# Tuning a nanobody against an acyl-ACP thioesterase

The target, acyl-ACP thioesterase from Rhodothermus marinus: MTTSLRWTETLRVRSFDVASDGLLSLPALAGYLQEAASRHATALEVAFLQVEGRPVFWVLHQLRLQLHRRPAWAETVHVDTWPCGHRGLRALRAYAVRDENGCLLAEGLSAWLLVDPVRRRPVRLPPEVLRLRGEATSPVPPETALPAVPEIPPRWSDTVRVRFSDLDRNGHANNTRYLAWLLDALPDTQRACSLQTLVITFRSEARLNDPVVVESWPLEPNRLRHRFTHSTDRQLLAEALTVWAASN

The starting nanobody: QVQLVESGGGLVQPGGSLRLSCAASGFPVSTKTTGWFRQDPGKEREFVAALRGVTGVEAYADSVKGRFTISRDNAKNTLYLQMNNPKPEDTAVYYCARYNGLGYPTDPSGYDYWGQGTQVTVSS

Co-folded model of the target and the binder:
């Protein structure tokens, strides 16, 4: 296995990776990106880090996606990923997903924090990370703040409970589950539109049995603002912006 | 196949110096992290130093910082440990090892290939 700063995974879209329309689901796409990032971090020997002798952990802060076409079940796709710099405490990683003909299916940028779990704080990126020289450019715009949540009741709201099957190896809800909850909280007519852009920012972790309120507001034609809060203490868990094409 | 062969051990006086070598084969030291551990009889292997393959970042146990220096020669595919100002407490069998990427670099369980070891004895 080479240790280059550009990593490629070749995948076949599996039958359980598709939504009811037979096309790759948004949660599964995010899973492909997260797995490719994890494998590349392992190959670069930065998946397991210590600062001052203490273990520190990668935490996804923001994921931004531009979506062009959802591949069908059994299609072969190529996921490219590379580190593309850092900004303050955040390590940046880019993605491009192509079909076998080289046509772009999706592109993205993720921002990662390295967190000291004892102090519950982000730490400065260590030299093992800072010295990784990747491409300076991202296929999508740089990380930005999300627009303010409107000061009106949400148009759509749903409450979900974190299930055992939602948990990752750290005992918290898998980040890709937030994408499923987002889509599940929307009406069929909205889901029938083509999702073009997703920006999601993760603020706090959700644990087994946590009640998560998912709220959505229209901002402009074809844009929605989303918020995920813990129902009991109102802690902000995540927030998102989605941009949709006009209805099919 | 992956192999690591240490050499350069022996007797050294306190305040002197000794250089250990680890000839690696089956992988390039320029892209894979390699390190040095040491072990007293009946004890666990103890982290000494590691050199990151891709980035060249050096890491040292607190007990050897400022006295030992890890380095490599990519052309010879060889890792070195320069032991300056050794103390009697540095007496041990020294092992070269390759990091597996799936554990912490200071933990022996993070390493998948080990050399045979070379004895270093620091006279008291």
């Amino acid at each position: 296995m080479t240790t280059s700063l550009r990593w490629t995974e070749t995948l076949r879209v599996r039958s359980f990776d598709v939504a009811s329309d037979g096309l790759l689901s948004l949660p599964a796409l995010a899973g492909y990106l997260q797995e490719a990032a994890s494998r590349h971090a392992t190959a670069l020997e930065v998946a397991f880090l210590q600062v001052e002798g203490r273990p520190v952990f990668w935490v996804l802060h923001q994921l931004r996606l531009q979506l062009h076409r959802r591949p069908a079940w059994a299609e072969t796709v190529h996921v490219d990923t590379w580190p593309c710099g850092h900004r303050g405490l955040r390590a940046l990683r880019a993605y491009a997903v192509r079909d076998e003909n080289g046509c772009l299916l999706a592109e993205g940028l993720s921002a990662w924090l390295l967190v000291d779990p004892v102090r519950r704080r982000p730490v400065r990126l260590p030299p093992e990370v800072l010295r990784l020289r990747g491409e300076a450019t991202s296929p999508v715009p740089p990380e930005t703040a999300l627009p303010a949540v409107p000061e009106i009741p949400p148009r759509w709201s749903d409450t979900v409970r974190v299930r055992f099957s939602d948990l990752d190896r750290n005992g918290h809800a898998n980040n890709t589950r937030y994408l499923a909850w987002l889509l599940d909280a929307l009406p069929d007519t909205q889901r029938a539109c083509s999702l073009q852009t997703l920006v999601i920012t993760f603020r706090s972790e959700a644990r087994l049995n946590d009640p998560v309120v998912v709220e959505s507001w229209p901002l402009e034609p074809n844009r929605l603002r989303h918020r995920f809060t813990h129902s009991t203490d109102r802690q902000l868990l995540a927030e998102a912006l989605t941009v949709w094409a006009a209805s099919n | 196949q992956v192999q690591l062969v240490e050499s350069g051990g022996g007797l050294v006086q306190p305040g002197g110096s000794l250089r250990l070598s680890c000839a690696a084969s089956g992988f390039p030291v320029s892209t894979k992290t390699t390190g040095w551990f040491r072990q007293d009889p009946g004890k666990e292997r103890e982290f000494v130093a590691a050199l990151r393959g891709v980035t060249g970042v050096e890491a040292y146990a607190d007990s050897v910082k400022g006295r030992f220096t890890i380095s490599r020669d990519n052309a010879k595919n060889t890792l070195y440990l320069q032991m300056n100002n050794p103390k009697p407490e540095d007496t041990a069998v020294y092992y070269c090892a390759r990091y597996n990427g799936l554990g912490y670099p200071t933990d022996p369980s993070g390493y998948d290939y080990w050399g045979q070891g070379t004895q270093v004895t620091v006279s008291s």

The site spans the target's helix and loop residues from Thr42 to Gln50, nearby Pro55 and Phe57, and a patch formed by Pro127, Glu128, Arg131 and Leu132. Numbering is sequential along each chain, not by an antibody scheme.

At the start, target Glu45 forms a salt bridge with binder Lys32 and hydrogen bonds with binder Thr33 and Arg52. The nanobody's CDR2 loop covers the patch around target Glu128, while CDR3 reaches target Thr42 and the loop around Phe48.

All structures and binding effects here are computed, and would need experiments to confirm them.

## Round 1: L102F/G103L

L102F/G103L is predicted to be strongly deleterious. In CDR3, Phe102 keeps leucine's contact with target Thr42 and adds Phe48, while Leu103 only grazes Phe48, as glycine did. These contacts don't explain the loss, though the loop may need glycine's flexibility. The starting design remains the current lead.

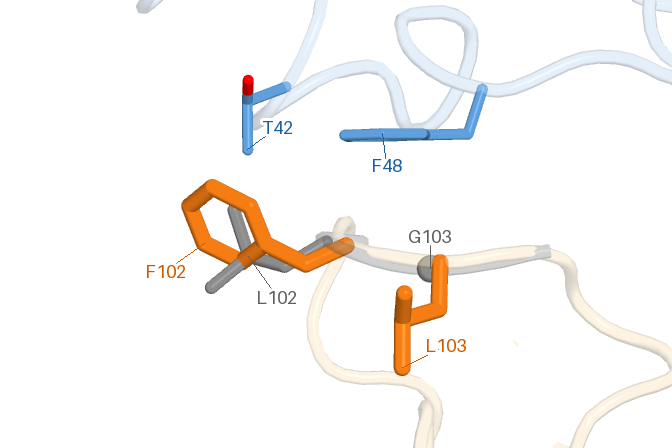
L102F/G103L beside target Thr42 and Phe48, with old side chains gray, new ones orange and target residues blue. In every panel, a dashed line is a polar contact in that particular model; the description keeps to bonds found in a majority of the models.

## Round 2: Y99F/G101I

The prediction for Y99F/G101I is strongly deleterious. Binder Tyr99 originally rests against target Glu45, with binder Gly101 skimming Thr42, Ala47 and Phe48. The variant cannot be placed reliably. A branched isoleucine may crowd this spot, but tyrosine's hydroxyl disappears at the same time.

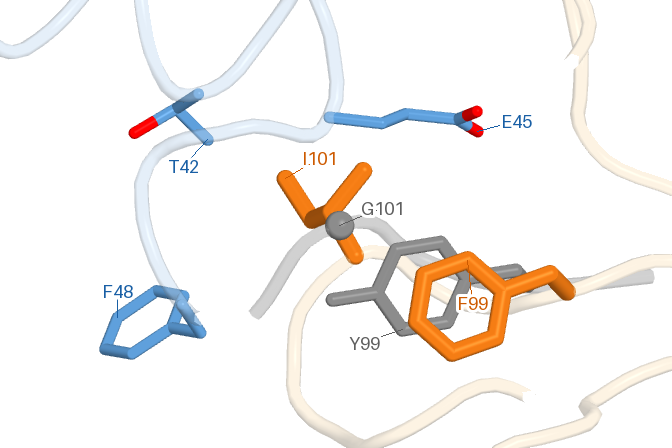
Y99F/G101I with target Thr42, Glu45 and Phe48.

## Round 3: R52Y/Y104H

Together, R52Y/Y104H are predicted to be highly deleterious. Binder Arg52 loses the charge that pairs with target Glu128. Binder Tyr104, which lies against target Phe48, Leu49, Gln50 and Pro55, becomes a smaller, more polar ring. Either loss could explain why no dependable binding pose emerges.

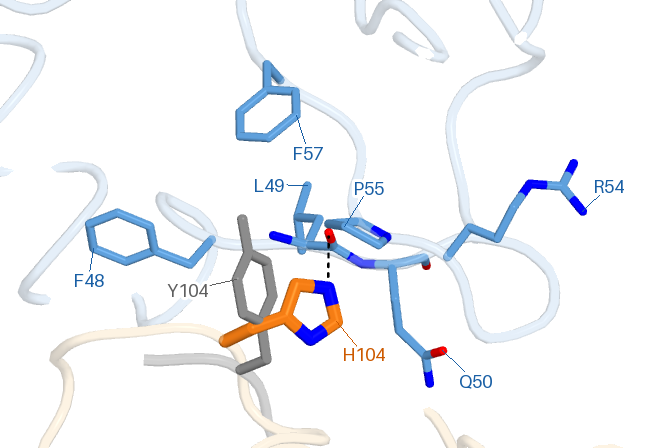
Y104H among target Phe48, Leu49, Gln50 and Pro55.

## Round 4: G53D/T55P

G53D/T55P is computed to be strongly deleterious, and its placement is uncertain. In the current lead, binder Thr55 touches target Glu128, Arg131 and Leu132, and its backbone hydrogen-bonds to Arg131. Proline could distort that backbone, while binder Asp53 would put negative charge near target Glu45.

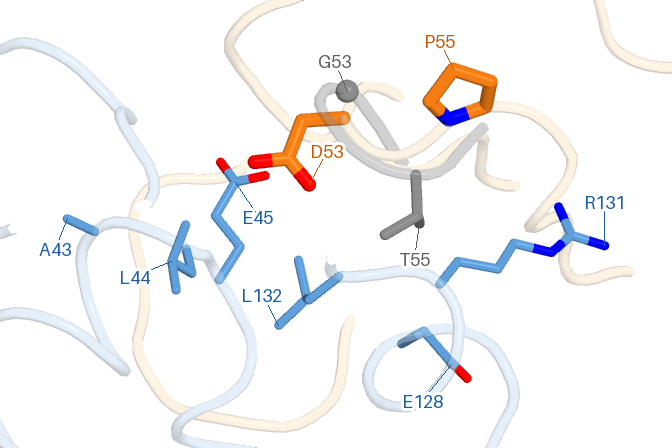
G53D/T55P laid onto the earlier design's pose, near target Glu45, Glu128, Arg131 and Leu132.

## Round 5: T31E

T31E is predicted to be neutral and is not kept. This CDR1 position only brushes target Glu45 as either threonine or glutamate, so it is probably too peripheral for the added charge to matter much.

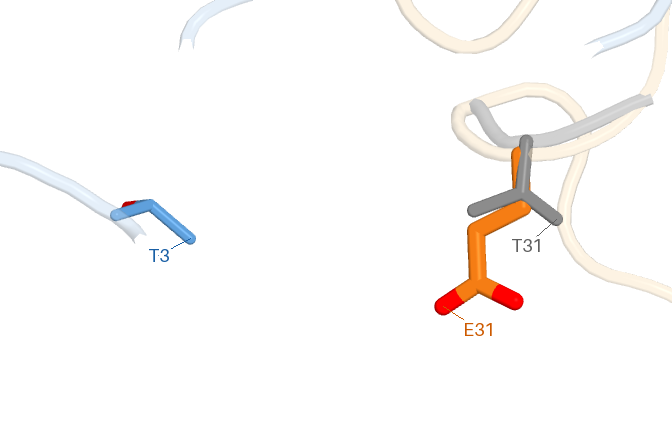
T31E with target Thr3.

## Round 6: V57W

A deleterious effect is predicted for V57W. The CDR2 tryptophan meets the same target residues as valine, Pro127, Glu128 and Arg131, but binder Thr55 loses its packing against Glu128. The larger ring seems to disturb its neighbor without reaching anything new.

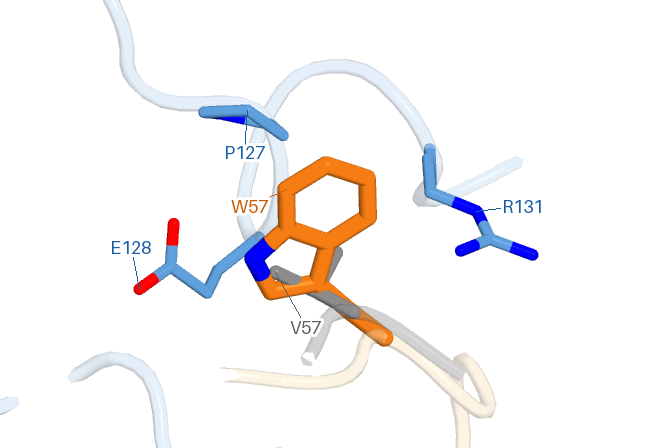
V57W against target Pro127, Glu128 and Arg131.

## Round 7: Y99H/P105L

Y99H/P105L comes out neutral in the prediction, so the current lead stays. Binder His99 lets go of target Glu45, and binder Leu105 barely reaches Gln50. The nanobody also loses Lys32's salt bridge and Thr106's packing on Gln50.

Gains in CDR2 may compensate: Val54 settles against target Leu44, and the backbones of Gly53 and Gly56 hydrogen-bond to target Glu45 and Arg131, respectively.

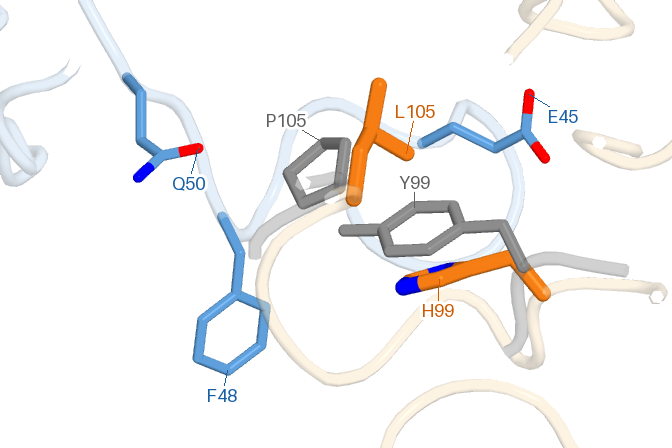
Y99H/P105L with target Glu45, Phe48 and Gln50.

## Round 8: T55L/G103F

T55L/G103F is predicted to be severely deleterious, with no trustworthy pose. Leucine puts a larger, nonpolar side chain beside the target's charged Glu128 and Arg131. Phenylalanine adds bulk where binder Gly103 grazes target Phe48. Either could spoil the fit.

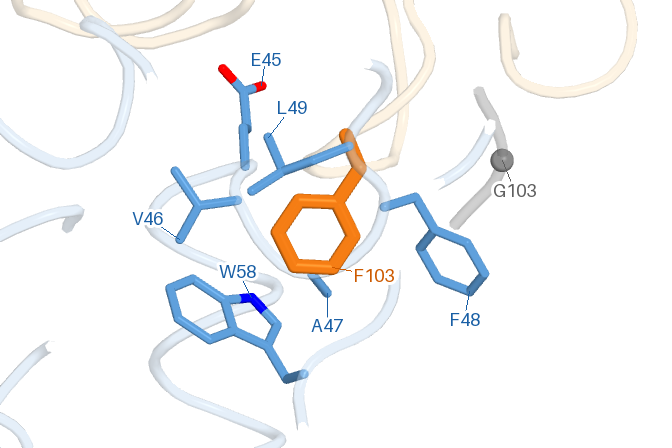
G103F laid onto the earlier design's pose, near target Glu45, Phe48, Leu49 and Trp58.

## Round 9: Y99R/L102P

For Y99R/L102P, the computed effect is strongly deleterious. Arginine could in principle pair with target Glu45, where binder Tyr99 rests, but no reliable complex supports this. Proline replaces the leucine touching target Thr42 and may bend CDR3 unfavorably.

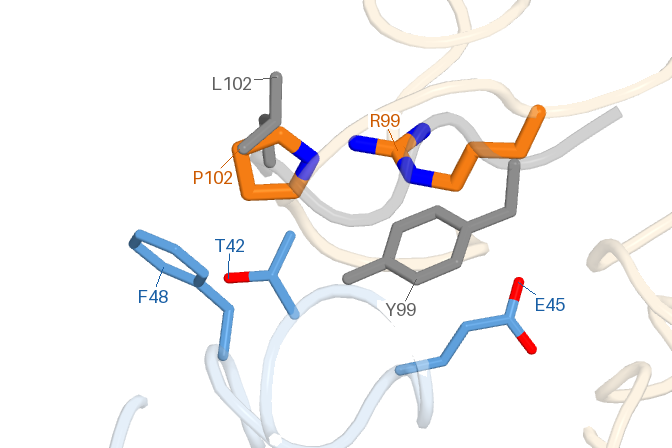
Y99R/L102P with target Thr42, Glu45 and Phe48.

## Round 10: P105Y

P105Y is predicted to make no appreciable difference and is set aside. Binder Pro105 lightly touches target Phe48 and Gln50, and tyrosine only skims Gln50 and Glu128. The ring apparently finds little to hold.

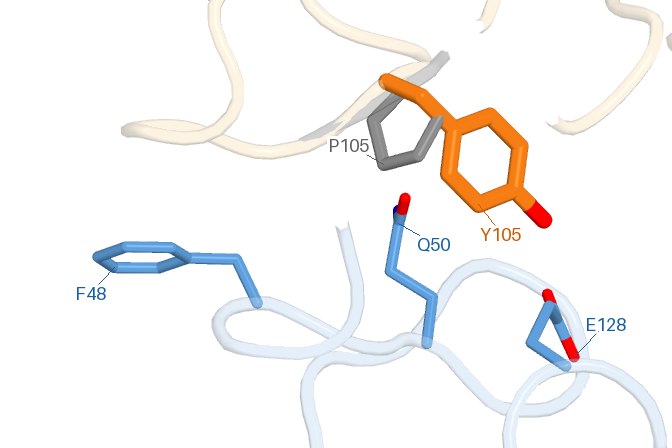
P105Y near target Phe48, Gln50 and Glu128.

## Round 11: G101A

G101A is predicted to be beneficial and becomes the current lead. Where glycine made only glancing contact, binder Ala101 packs against target Thr42 and Glu45, although binder Leu102 loosens from Thr42. A methyl group plausibly fills a small gap that the isoleucine of round 2 may have overfilled.

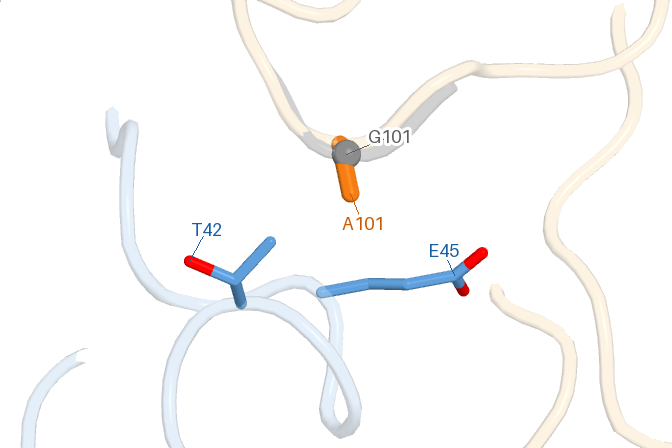
G101A beside target Thr42 and Glu45.

## Round 12: V57I/L102R

Added to the current lead, V57I/L102R is predicted to be deleterious. Binder Ile57 keeps valine's partners, and binder Arg102, like leucine, hardly reaches target Thr42 and Phe48. Binder Thr106 loses its packing on target Gln50, but the contacts single out neither change.

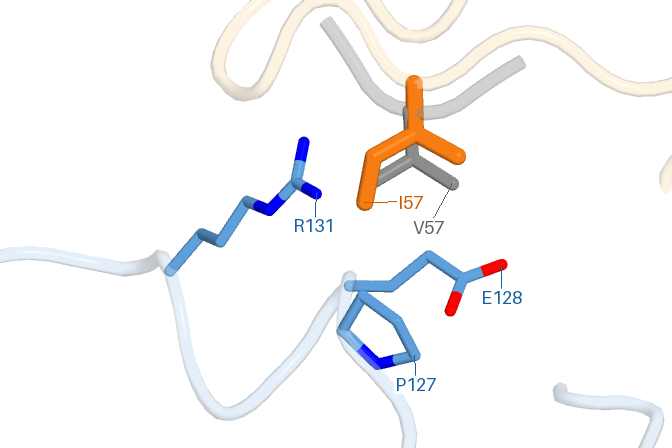
V57I against target Pro127, Glu128 and Arg131.

## Round 13: T31E/P105I

The prediction for T31E/P105I is beneficial, and both changes carry forward. Binder Glu31 and Ile105 merely brush target Glu45 and Gln50, respectively, and binder Thr106 stops packing on Gln50. The contacts don't explain the gain. T31E alone was neutral earlier, but P105I is never tested separately.

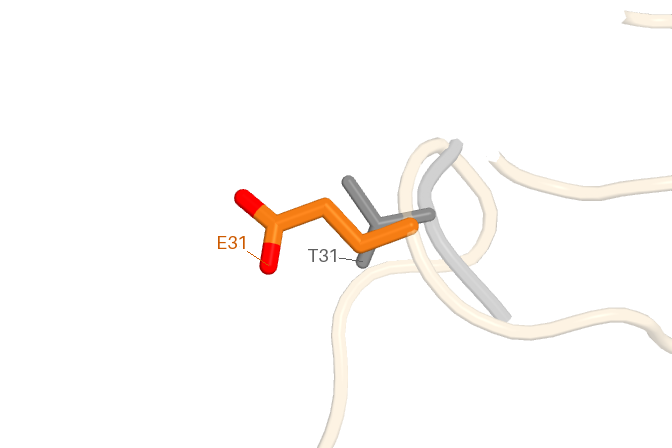
T31E, with no target residue close enough to draw.

## Round 14: V57F/A101R

V57F/A101R is predicted to be deleterious and is dropped. Binder Arg101 keeps alanine's contacts, reaches target Ala43 and forms a salt bridge with Glu45. Binder Phe57 retains valine's partners, and the Gly56 backbone gains a hydrogen bond to target Arg131. The cost of fitting larger side chains may outweigh these additions.

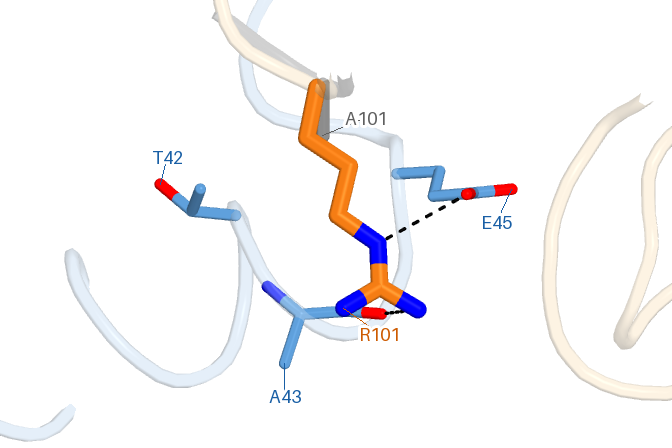
A101R with target Thr42, Ala43 and Glu45.

## Round 15: V54I/N100S

A beneficial effect is predicted for V54I/N100S, and both join the current lead. Binder Val54 only grazes target Leu5 and Leu132, whereas the longer isoleucine packs against Leu44. Binder position 100 makes no lasting target contact before or after. Better hydrophobic packing is a plausible cause, though serine could contribute through loop shape.

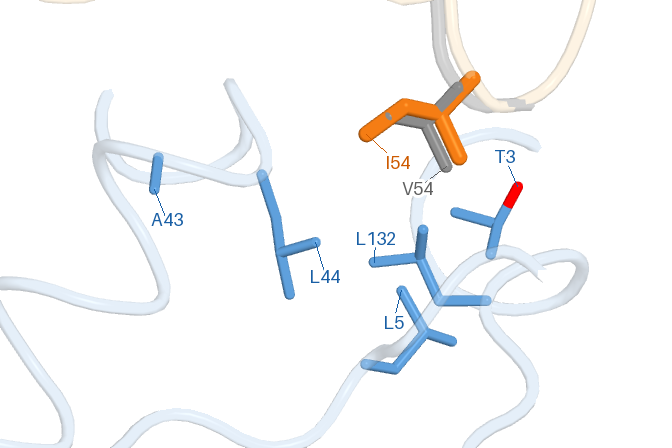
V54I among target Leu5, Ala43, Leu44 and Leu132.

## Round 16: V57I/G103A

V57I/G103A is computed to be deleterious, leaving the current lead in place. Both positions keep their contacts, but binder Thr55 loses its packing on target Glu128, as with V57W. That echo suggests crowding at binder position 57, although losing Gly103 may also matter.

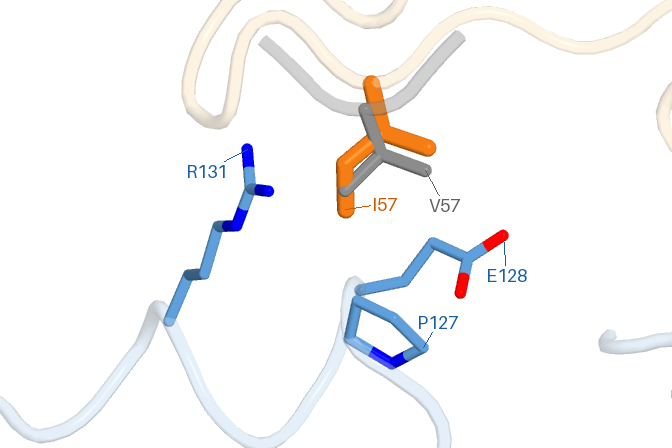
V57I beside target Pro127, Glu128 and Arg131.

## Round 17: G53Y/I54V

G53Y/I54V is predicted to be strongly deleterious. Binder Tyr53 packs against target Glu45, which glycine only brushed, and hydrogen-bonds to the backbone of target Ala43. Binder Val54 touches target Leu44 and Leu132. Nothing in these contacts explains the drop, but replacing glycine may strain CDR2.

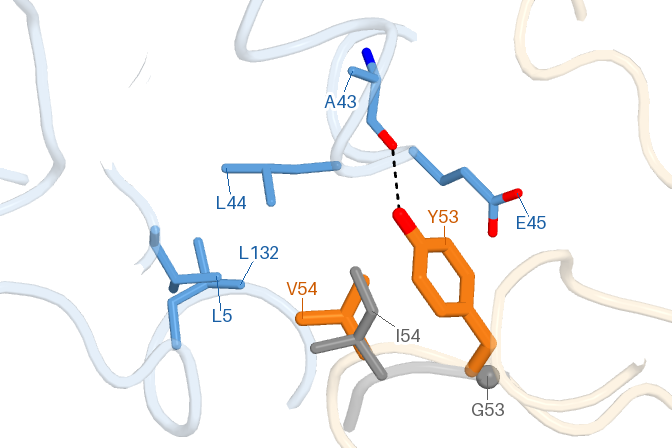
G53Y/I54V with target Ala43, Leu44, Glu45 and Leu132.

## The final design

The best design comes from round 15 and carries T31E/V54I/N100S/G101A/P105I. It is predicted to be far better than the start, with a confidently modelled interface.

Its sequence: QVQLVESGGGLVQPGGSLRLSCAASGFPVSEKTTGWFRQDPGKEREFVAALRGITGVEAYADSVKGRFTISRDNAKNTLYLQMNNPKPEDTAVYYCARYSALGYITDPSGYDYWGQGTQVTVSS

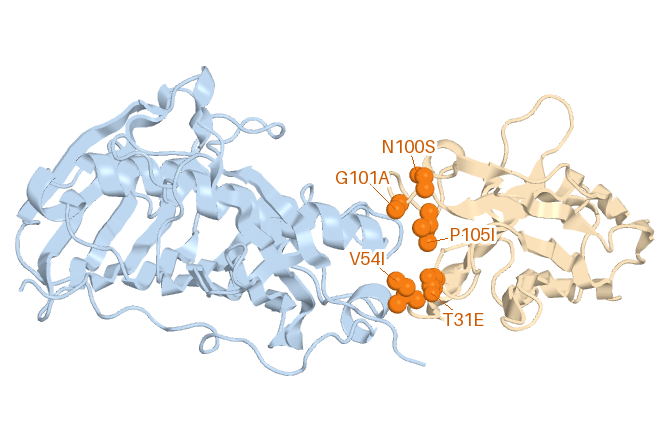
The final complex, with the target pale blue, the binder pale orange and side chains that differ from the start as orange spheres.

## What this target wants

The predictions favor polar partners for the target's glutamates: binder Lys32 and Thr33 at Glu45, and binder Arg52 linking the Glu45 backbone to Glu128. They also favor keeping binder Tyr104's aromatic ring against the target's Phe48 loop, with binder Thr106 hydrogen-bonding to Gln50. Binder Tyr99 rests on Glu45, though histidine is tolerated alongside P105L.

Around this core, modest side chains fare best. Binder Ala101 fits against target Thr42 and Glu45, hydrophobic Ile54 meets target Leu44, and compact Thr55 and Val57 cover the patch around target Arg131. Binder positions 31 and 105 are more permissive.

The predictions argue against enlarging binder Val57. Less directly, since the evidence comes from paired changes, they disfavor bulk at binder position 101 and replacing binder Arg52, Gly53, Thr55, Leu102 or Gly103. Extra contacts from a large side chain are no guarantee of better predicted binding.